# Stepwise changes to an antibody Fv directed at a DUF3253 protein

The target was a bacterial DUF3253 domain-containing protein with this sequence: MTDPHAISATIDALLAERASGKTICPSEVARKLGGEAWRDLMQPVRDVAAERSDAGELEVTHRGEKVDPRNPGGPIRLGRPGGV

The starting binder was an antibody Fv with these variable domains: VH: EVQLVQSGAEVKKPGASVKVSCKASGYNFTKYRYHWVRQAPGQGLEWIGYINPYIGFITYARKFQGRVTMTADTSTSTVYMELSSLRSEDTAVYYCARDTSRRTRALSYWGQGTLVTVSS VL: DVQVTQSPSSLSASVGDRVTITCRSSQSLLFGGGQNRLSWYLHKPGKAPQLLIYEASNRASGVPDRFSGSGSGTDFTLTISSLQPEDFATYYCQQTYGVGGTFGQGTKVEIK

Modelled complex:
Amino acid sequence: MTDPHAISATIDALLAERASGKTICPSEVARKLGGEAWRDLMQPVRDVAAERSDAGELEVTHRGEKVDPRNPGGPIRLGRPGGV
Amino acid sequence: EVQLVQSGAEVKKPGASVKVSCKASGYNFTKYRYHWVRQAPGQGLEWIGYINPYIGFITYARKFQGRVTMTADTSTSTVYMELSSLRSEDTAVYYCARDTSRRTRALSYWGQGTLVTVSS
Amino acid sequence: DVQVTQSPSSLSASVGDRVTITCRSSQSLLFGGGQNRLSWYLHKPGKAPQLLIYEASNRASGVPDRFSGSGSGTDFTLTISSLQPEDFATYYCQQTYGVGGTFGQGTKVEIK
């Protein structure tokens, strides 16, 4: 199983490559870690994102609005808190 | 009935390690996060870290990074905290606590505490 | 890291007194959705800590209504409207905004 801390570090690395206010999607994280098996990492990535969102370290949005990462109503984006 | 039951008191020498257990009962073990908090004599409460046993996510306070290891055993509904390279200032009562399920992150249930004494 | 500071460090009071304890954070604890990530605990020697207040103002289950919390952002207050014999204890605030959580240094409420 993929280490949830490797997922967390990958989220941070991808966001660090983005300008302030930019977001990433969970599949970018999964593809960076999982290569061709990336689809298997989609749920683990969402789980780590939810954990970090609960801790205030990560912002989860749908259509630009903050959502509950466990019941988002559609595709999500991961960003830095406060949109920075 | 929600319960957190901790292992018994320990006496250790400087440089040793201690591993404290916290067994959960009365609810779905993996739905919550488990925190460790200590209180040294004459001091306040000090947060050590937490573990989310469902996804295996672990976070330690910076002060304890490198000396603390937290693990969980879902088959026994038990979390563990191991503190290594013990010093006399690590003498404290160590508590496990469970946070609230609604993202409040308040520590709503606590174990009874485990006294760890470090002395030569 | 987020730091929280309590005031006073200790106080002496009599049964029936109104007691006020403050907690100040080094940064805002206001989380998305307008919720303040600040909790209050009661702690007696030989017993586990007890959650009193979560999200700055919500009483935990079974906590008497003489306990109330208020404040937002960086400044928070725990009030005990009429101190009872069982309320002589040490009280802690905890920020739960950042990773883990930081406790204040505690406020000891003693019998006058």
């Amino acid at each position: 199983m993929t280490d949830p801390h490797a997922i967390s570090a990958t989220i941070d690395a991808l966001l660090a490559e983005r300008a302030s206010g930019k977001t990433i999607c969970p599949s970018e994280v999964a593809r960076k870690l999982g290569g061709e098996a990336w689809r298997d990492l989609m749920q683990p990535v969402r789980d780590v994102a939810a954990e970090r969102s609960d801790a205030g370290e990560l912002e989860v949005t749908h259509r630009g609005e903050k959502v509950d990462p466990r019941n988002p109503g559609g595709p999500i984006r991961l960003g830095r808190p406060g949109g920075v | 009935e929600v319960q957190l039951v901790q292992s018994g008191a320990e006496v250790k020498k400087p440089g040793a390690s201690v591993k404290v257990s916290c067994k959960a009962s009365g609810y779905n073990f993996t739905k919550y996060r488990y925190h460790w908090v200590r209180q040294a004599p004459g001091q306040g409460l000090e947060w050590i870290g937490y573990i989310n046993p469902y996804i295996g996510f672990i976070t330690y306070a910076r002060k304890f990074q490198g000396r603390v290891t937290m693990t969980a055993d879902t088959s026994t509904s038990t979390v563990y905290m191991e503190l290594s390279s013990l010093r006399s200032e690590d003498t404290a009562v160590y508590y496990c606590a469970r946070d609230t399920s609604r993202r409040t992150r308040a520590l709503s249930y606590w174990g009874q505490g485990t006294l760890v004494t470090v002395s030569s | 890291d987020v730091q929280v500071t309590q005031s006073p460090s200790s106080l002496s009071a009599s049964v029936g007194d109104r007691v006020t304890i403050t907690c100040r954070s080094s940064q805002s604890l206001l989380f998305g959705g307008g919720q303040n990530r600040l909790s209050w605990y009661l702690h007696k020697p030989g017993k586990a800590p007890q959650l009193l207040i979560y999200e700055a103002s919500n009483r935990a289950s079974g906590v008497p209504d003489r306990f109330s919390g208020s404040g937002s952002g960086t400044d928070f207050t725990l009030t005990i409207s009429s101190l009872q014999p069982e309320d002589f204890a040490t009280y802690y605030c905890q920020q739960t905004y950042g990773v883990g959580g930081t406790f204040g240094q505690g406020t000891k409420v003693e019998i006058k």

The site comprised the target's helical residues Pro4 and His5, an acidic helical stretch from Asp47 to Ala55, the adjoining loop residues Gly56 and Glu57, and a loop from Lys66 to Arg70. Binder residues carry the prefix HC (heavy chain) or LC (light chain) and are numbered sequentially along each chain; unprefixed residues belong to the target.

Each step applied one or two swaps to the incumbent, the best design up to that point. However plausible, the structures and binding effects were all computed, not measured.

## Step 1: HC asparagine 52 to histidine and HC isoleucine 58 to valine

When HC asparagine 52 to histidine and HC isoleucine 58 to valine were applied, binding was predicted to weaken. In the starting CDR-H2, HC Asn52 lay against Glu51 and hydrogen-bonded to it, while HC Ile58 touched His5 and bonded to it through the backbone. The variant could not be placed reliably. A bulkier imidazole may have suited Glu51 less well than the amide, but neither swap was tested alone.

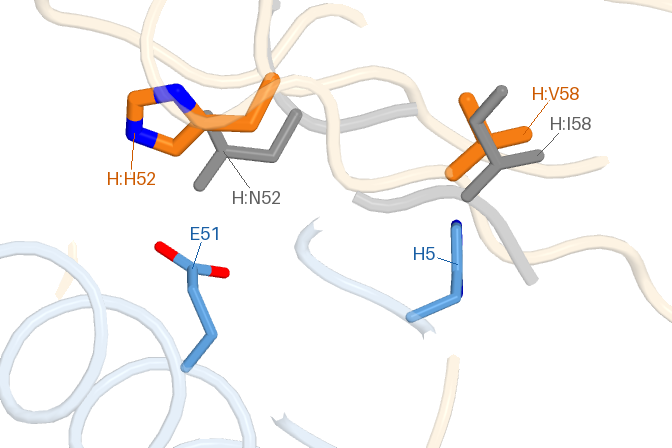
HC asparagine 52 to histidine and HC isoleucine 58 to valine, with old side chains gray, new ones orange, and the target's His5 and Glu51 blue. Only one of the repeated predictions is pictured each time, with dashes for its possible hydrogen bonds; some don't hold up in repeat predictions, and the text doesn't count them.

## Step 2: HC isoleucine 55 to leucine and LC phenylalanine 31 to alanine

The predicted affinity of the variant with HC isoleucine 55 to leucine and LC phenylalanine 31 to alanine came out far behind the incumbent's. HC Ile55 had rested on Asp47, Val48 and Glu51, and LC Phe31, in CDR-L1, on Gly56. No dependable pose emerged, so either the altered branching or the missing aromatic ring could have spoiled the fit.

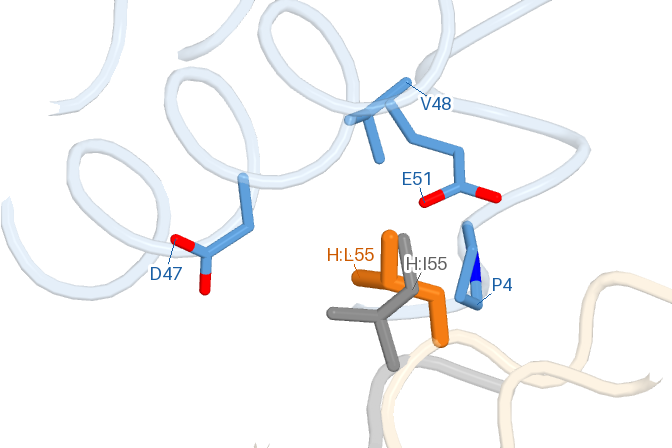
HC isoleucine 55 to leucine beside Pro4, Asp47, Val48 and Glu51.

## Step 3: HC arginine 103 to phenylalanine

A swap in CDR-H3, HC arginine 103 to phenylalanine, weakened computed binding. The arginine had only grazed Asp54, Asp68 and Arg70, and the variant's placement was uncertain. Losing a positive charge near these aspartates may have mattered, although such faint contacts explained little.

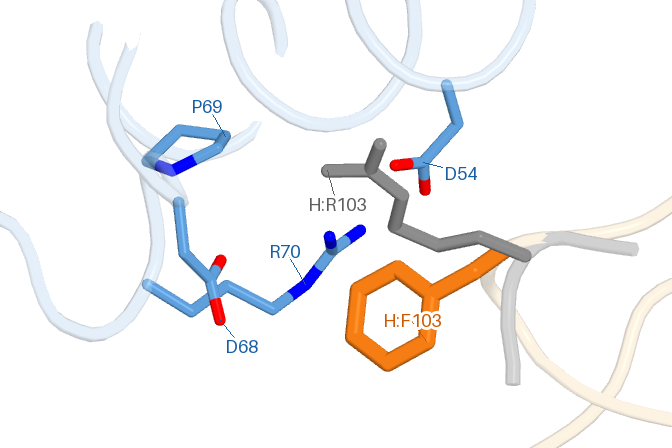
HC arginine 103 to phenylalanine, laid onto the earlier pose, with Asp54, Asp68, Pro69 and Arg70.

## Step 4: HC tyrosine 54 to arginine and HC isoleucine 55 to leucine

Owing to HC tyrosine 54 to arginine and HC isoleucine 55 to leucine, the modelled complex strengthened, and this variant replaced the starting design as incumbent. Where HC Tyr54 had scarcely reached Asp47, the arginine formed a salt bridge. HC Leu55 kept the contact with Glu51 but exchanged Asp47 and Val48 for Pro4. The backbone hydrogen bond to His5 passed from HC Ile58 to HC Gly56, HC Arg105 bonded to the Asp54 backbone, and LC Phe31 gained Pro69.

Pairing a cation with the acidic helix was a likely contribution, though the swaps were not separated. Since leucine was tolerated here, the loss of LC Phe31 became the likelier cause of the setback in step 2.

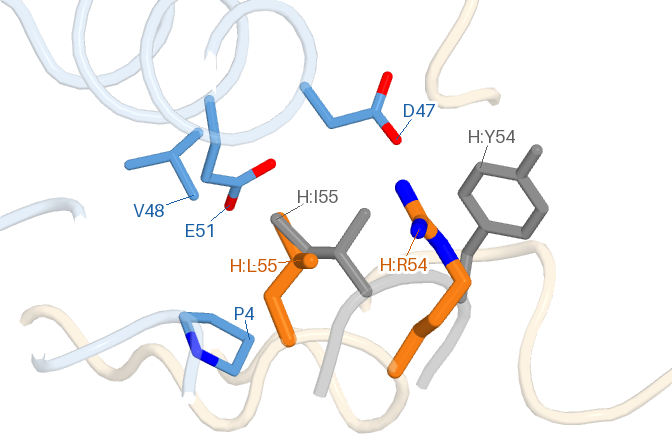
HC tyrosine 54 to arginine and HC isoleucine 55 to leucine, with Pro4, Asp47, Val48 and Glu51.

## Step 5: HC phenylalanine 57 to threonine

It seemed from the prediction that HC phenylalanine 57 to threonine left affinity lower. The CDR-H2 ring had covered Pro4, His5, Ser8, Val48 and Glu51. Threonine instead touched and hydrogen-bonded to Glu57, as did HC Tyr50, while HC Arg33 lost its salt bridges to Glu51 and Asp54. The binder had apparently shifted, suggesting that a nonpolar side chain here helped keep it in register.

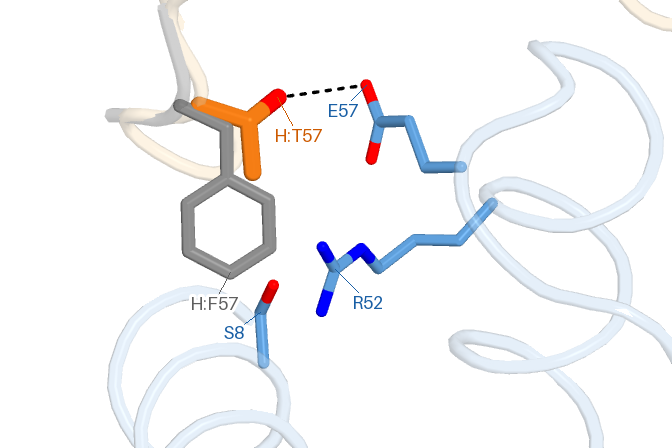
HC phenylalanine 57 to threonine, with the old binder laid onto the new pose, near Ser8, Arg52 and Glu57.

## Step 6: HC arginine 33 to asparagine

The variant assessed here carried HC arginine 33 to asparagine, and its predicted binding was far weaker than the incumbent's. From CDR-H1, the arginine had formed salt bridges with Glu51 and Asp54, despite lying near the similarly charged Arg70. The variant found no trustworthy pose. A short, neutral amide presumably could not replace that pairing, whatever repulsion it relieved.

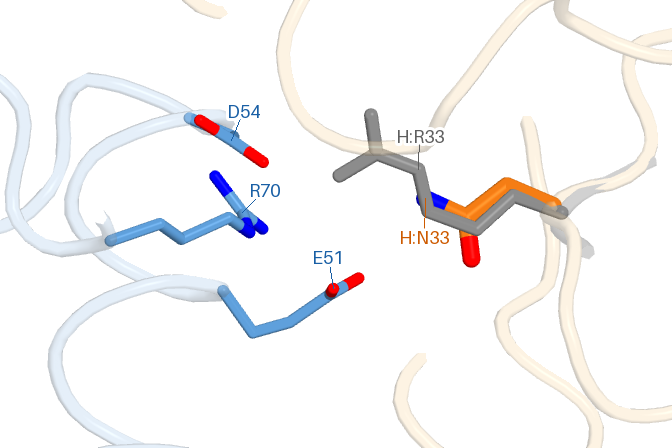
HC arginine 33 to asparagine, laid onto the earlier pose, with Glu51, Asp54 and Arg70.

## Step 7: HC leucine 55 to glutamine and HC serine 101 to arginine

When HC leucine 55 to glutamine and HC serine 101 to arginine were applied, binding was predicted to weaken sharply. HC Leu55 had leaned on Pro4 and Glu51, and HC Ser101, in CDR-H3, had made a backbone hydrogen bond to Arg70. The new contacts could not be established. Polarity beside Pro4 and positive charge beside Arg70 were both plausible penalties.

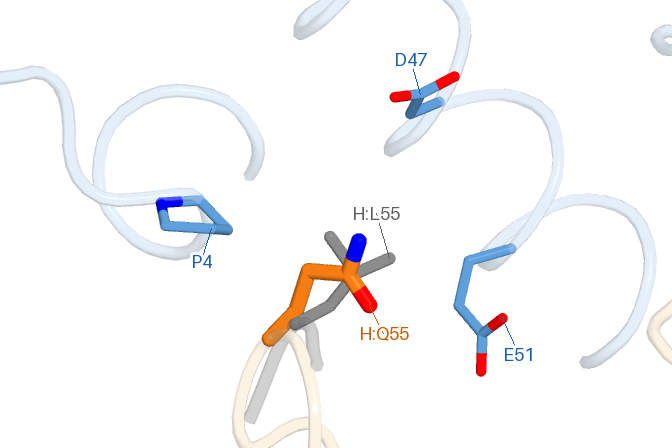
HC leucine 55 to glutamine, laid onto the earlier pose, with Pro4, Asp47 and Glu51.

## Step 8: HC arginine 105 to glutamine

Set against the incumbent, the HC arginine 105 to glutamine variant came out ahead in predicted affinity and was carried forward. The CDR-H3 arginine had pressed against Asp54 and hydrogen-bonded to its backbone, whereas glutamine only brushed that residue. The contacts did not explain the gain. One possibility was reduced crowding of positive charge, since HC Arg33 and LC Arg37 also approached Asp54.

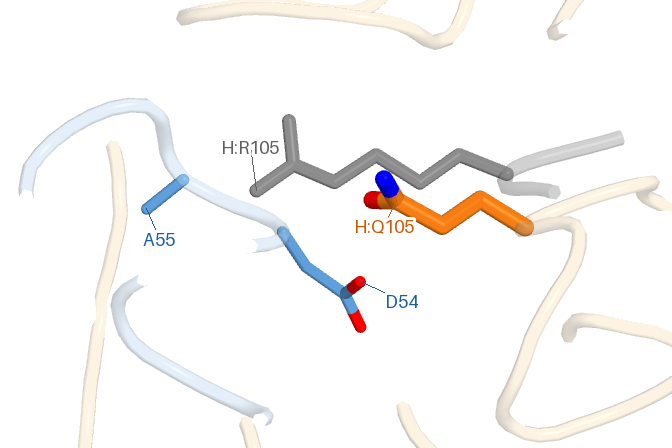
HC arginine 105 to glutamine beside Asp54 and Ala55.

## Step 9: HC phenylalanine 57 to leucine and LC valine 99 to alanine

Paired swaps in CDR-H2 and CDR-L3, HC phenylalanine 57 to leucine and LC valine 99 to alanine, strengthened computed binding, and both entered the incumbent. Leucine gave up Pro4 and Ser8 but held His5, Val48 and Glu51, so an aromatic ring appeared unnecessary. LC Val99 had hardly met Ala55, whereas LC Ala99 made a backbone-to-backbone hydrogen bond with it. The smaller side chain may have let the main chains approach, but credit could not be divided between the swaps.

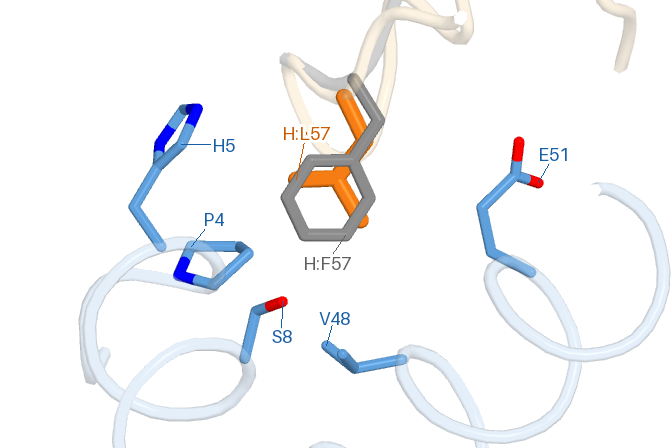
HC phenylalanine 57 to leucine among Pro4, His5, Ser8, Val48 and Glu51.

## Step 10: LC glycine 32 to valine

Owing to LC glycine 32 to valine, the modelled complex weakened greatly. This CDR-L1 glycine had skimmed Lys66, Val67 and Asp68. Valine settled against Lys66 and Val67, and HC Arg103 gained a salt bridge to Asp68, but LC Phe31 lost its hold on Ser53 and Pro69. Glycine's small size and backbone freedom probably helped seat the neighbouring ring.

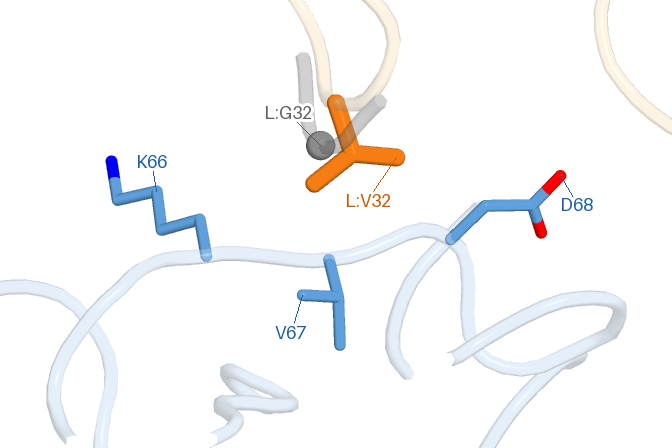
LC glycine 32 to valine beside Lys66, Val67 and Asp68.

## Step 11: HC asparagine 52 to tyrosine

It appeared that HC asparagine 52 to tyrosine left predicted affinity far lower. Tyrosine still lay against Glu51 but lacked the asparagine's hydrogen bond. Nearby, HC Leu55 gained Val48 while HC Leu57 lost His5. Consistent with the histidine in step 1, this suggested that a compact amide met the carboxylate in a geometry that larger rings could not match.

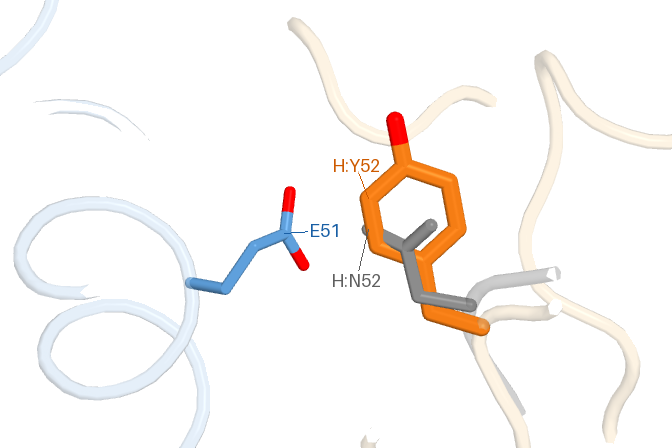
HC asparagine 52 to tyrosine beside Glu51.

## Step 12: LC glycine 100 to arginine

This step assessed LC glycine 100 to arginine, and computed binding was much weaker than the incumbent's. The CDR-L3 glycine had no persistent target contact, and arginine made only glancing ones with Ala55 and Glu57, without a salt bridge. These contacts did not account for so large a loss; the loop may have depended on glycine for its shape.

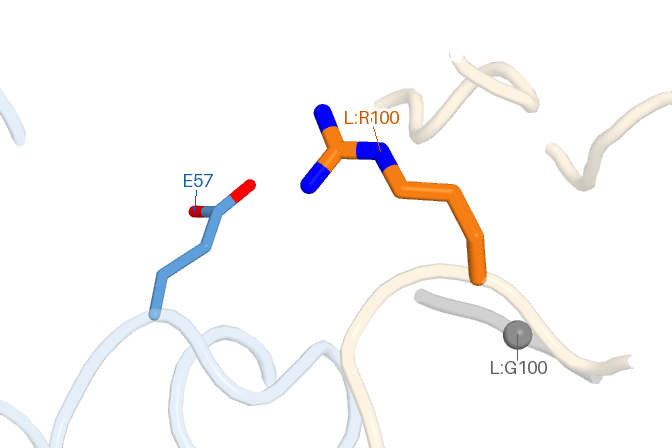
LC glycine 100 to arginine near Glu57.

## Step 13: LC glycine 33 to serine

When LC glycine 33 to serine was applied, binding was predicted to weaken. The glycine had lightly touched Lys66, Val67 and Asp68, whereas serine kept no consistent contact, and LC Phe31 parted from Ser53. Even a small side chain seemed enough to disturb this part of CDR-L1.

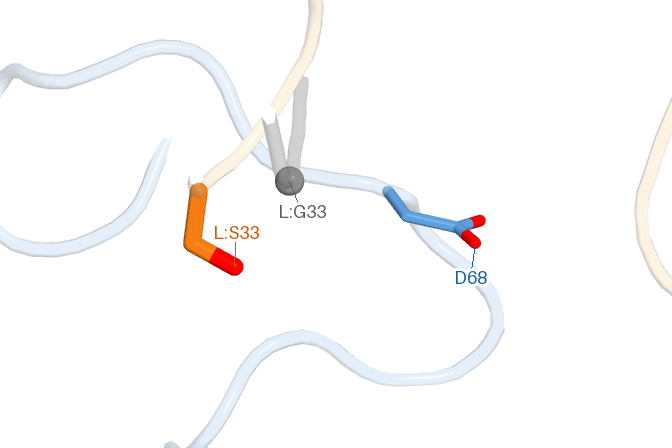
LC glycine 33 to serine near Asp68.

## Step 14: LC glycine 32 to valine and LC glycine 33 to serine

With LC glycine 32 to valine and LC glycine 33 to serine combined, predicted affinity came out far behind the incumbent's. In place of the glycines' faint contacts with Lys66, Val67 and Asp68, valine lay on Glu65 and Lys66, and serine had no lasting partner. LC Tyr97 met Lys66, as did LC Phe31, which left Ser53 and Pro69. As with valine alone, new packing apparently failed to repay the ring's displacement.

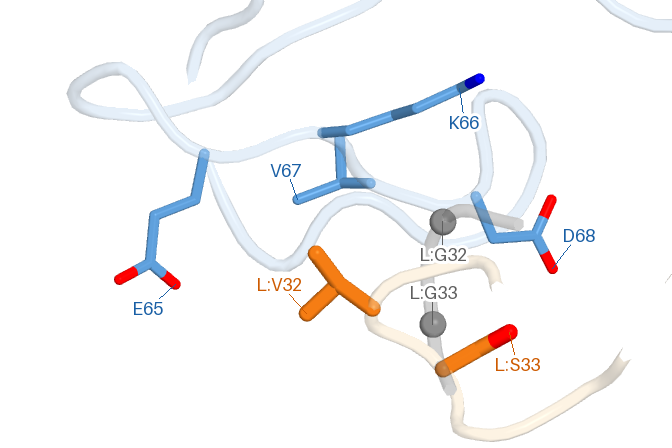
LC glycine 32 to valine and LC glycine 33 to serine, with Glu65, Lys66, Val67 and Asp68.

## Step 15: LC glycine 33 to serine and LC threonine 96 to serine

Swaps in CDR-L1 and CDR-L3, LC glycine 33 to serine and LC threonine 96 to serine, greatly weakened modelled binding. LC Ser33 again lost touch with the target loop, and LC residue 96 only grazed Asp54 in either form. LC Phe31 lost Ser53 and Pro69, while HC Tyr50 gained a hydrogen bond to the Ala55 backbone and HC Thr59 to Glu57. The loss exceeded that of step 13, hinting that the threonine supported the interface indirectly.

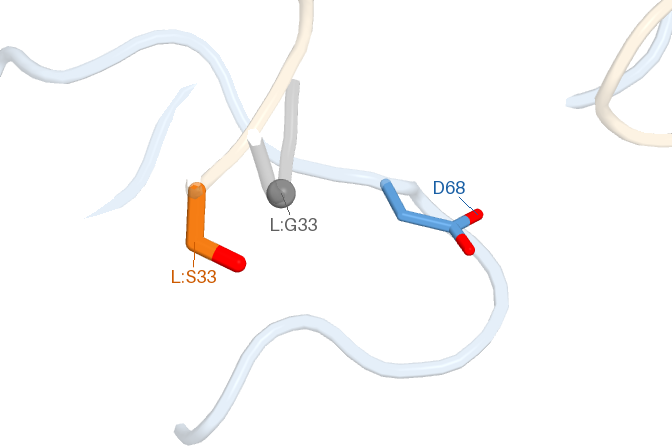
LC glycine 33 to serine, shown with Asp68.

## Step 16: HC leucine 57 to threonine

Owing to HC leucine 57 to threonine, the predicted complex became far weaker. Leucine had fitted against His5, Val48 and Glu51, while threonine retained only a marginal contact with Glu51. As in step 5, threonine was probably too short and polar for this patch.

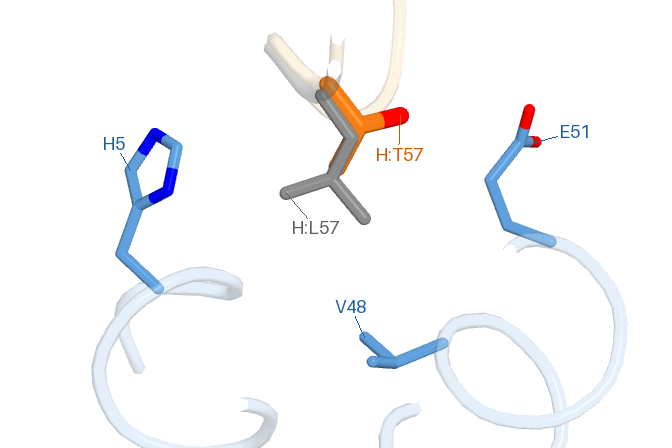
HC leucine 57 to threonine beside His5, Val48 and Glu51.

## The resulting design

The best design overall was the incumbent from step 9: VH: EVQLVQSGAEVKKPGASVKVSCKASGYNFTKYRYHWVRQAPGQGLEWIGYINPRLGLITYARKFQGRVTMTADTSTSTVYMELSSLRSEDTAVYYCARDTSRRTQALSYWGQGTLVTVSS VL: DVQVTQSPSSLSASVGDRVTITCRSSQSLLFGGGQNRLSWYLHKPGKAPQLLIYEASNRASGVPDRFSGSGSGTDFTLTISSLQPEDFATYYCQQTYGAGGTFGQGTKVEIK

It carried HC tyrosine 54 to arginine, HC isoleucine 55 to leucine, HC phenylalanine 57 to leucine, HC arginine 105 to glutamine and LC valine 99 to alanine. Its predicted binding was far better than the starting design's, and its interface was modelled with moderate confidence.

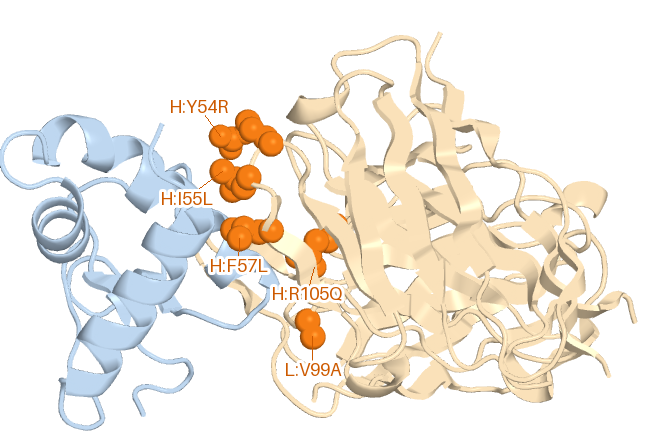
The whole final complex, with the target pale blue, the binder pale orange, and side chains that differ from the start as orange spheres.

## What the target asked of a binder

The predictions favored well-placed cations and hydrogen-bond donors along the acidic helix: HC Arg33 against Glu51 and Asp54, HC Arg54 against Asp47, and the compact HC Asn52 against Glu51. HC Tyr50 and LC Arg37 also engaged Glu51 and Asp54, respectively, but were never varied. Positive charge was not preferred everywhere, since neutral HC Gln105, which bonded to the Asp54 backbone in the final model, outperformed arginine.

Around these polar contacts, the predictions favored sizeable nonpolar side chains at HC 55 and HC 57, covering Pro4, His5 and Val48, and retention of LC Phe31 against Ser53 and Pro69. Small residues suited the light-chain loops, with alanine at LC 99 and glycine at LC 32, LC 33 and LC 100. They disfavored removing the arginines at HC 33 and HC 103, placing a ring at HC 52 or threonine at HC 57, and enlarging those glycines, even where doing so added contacts.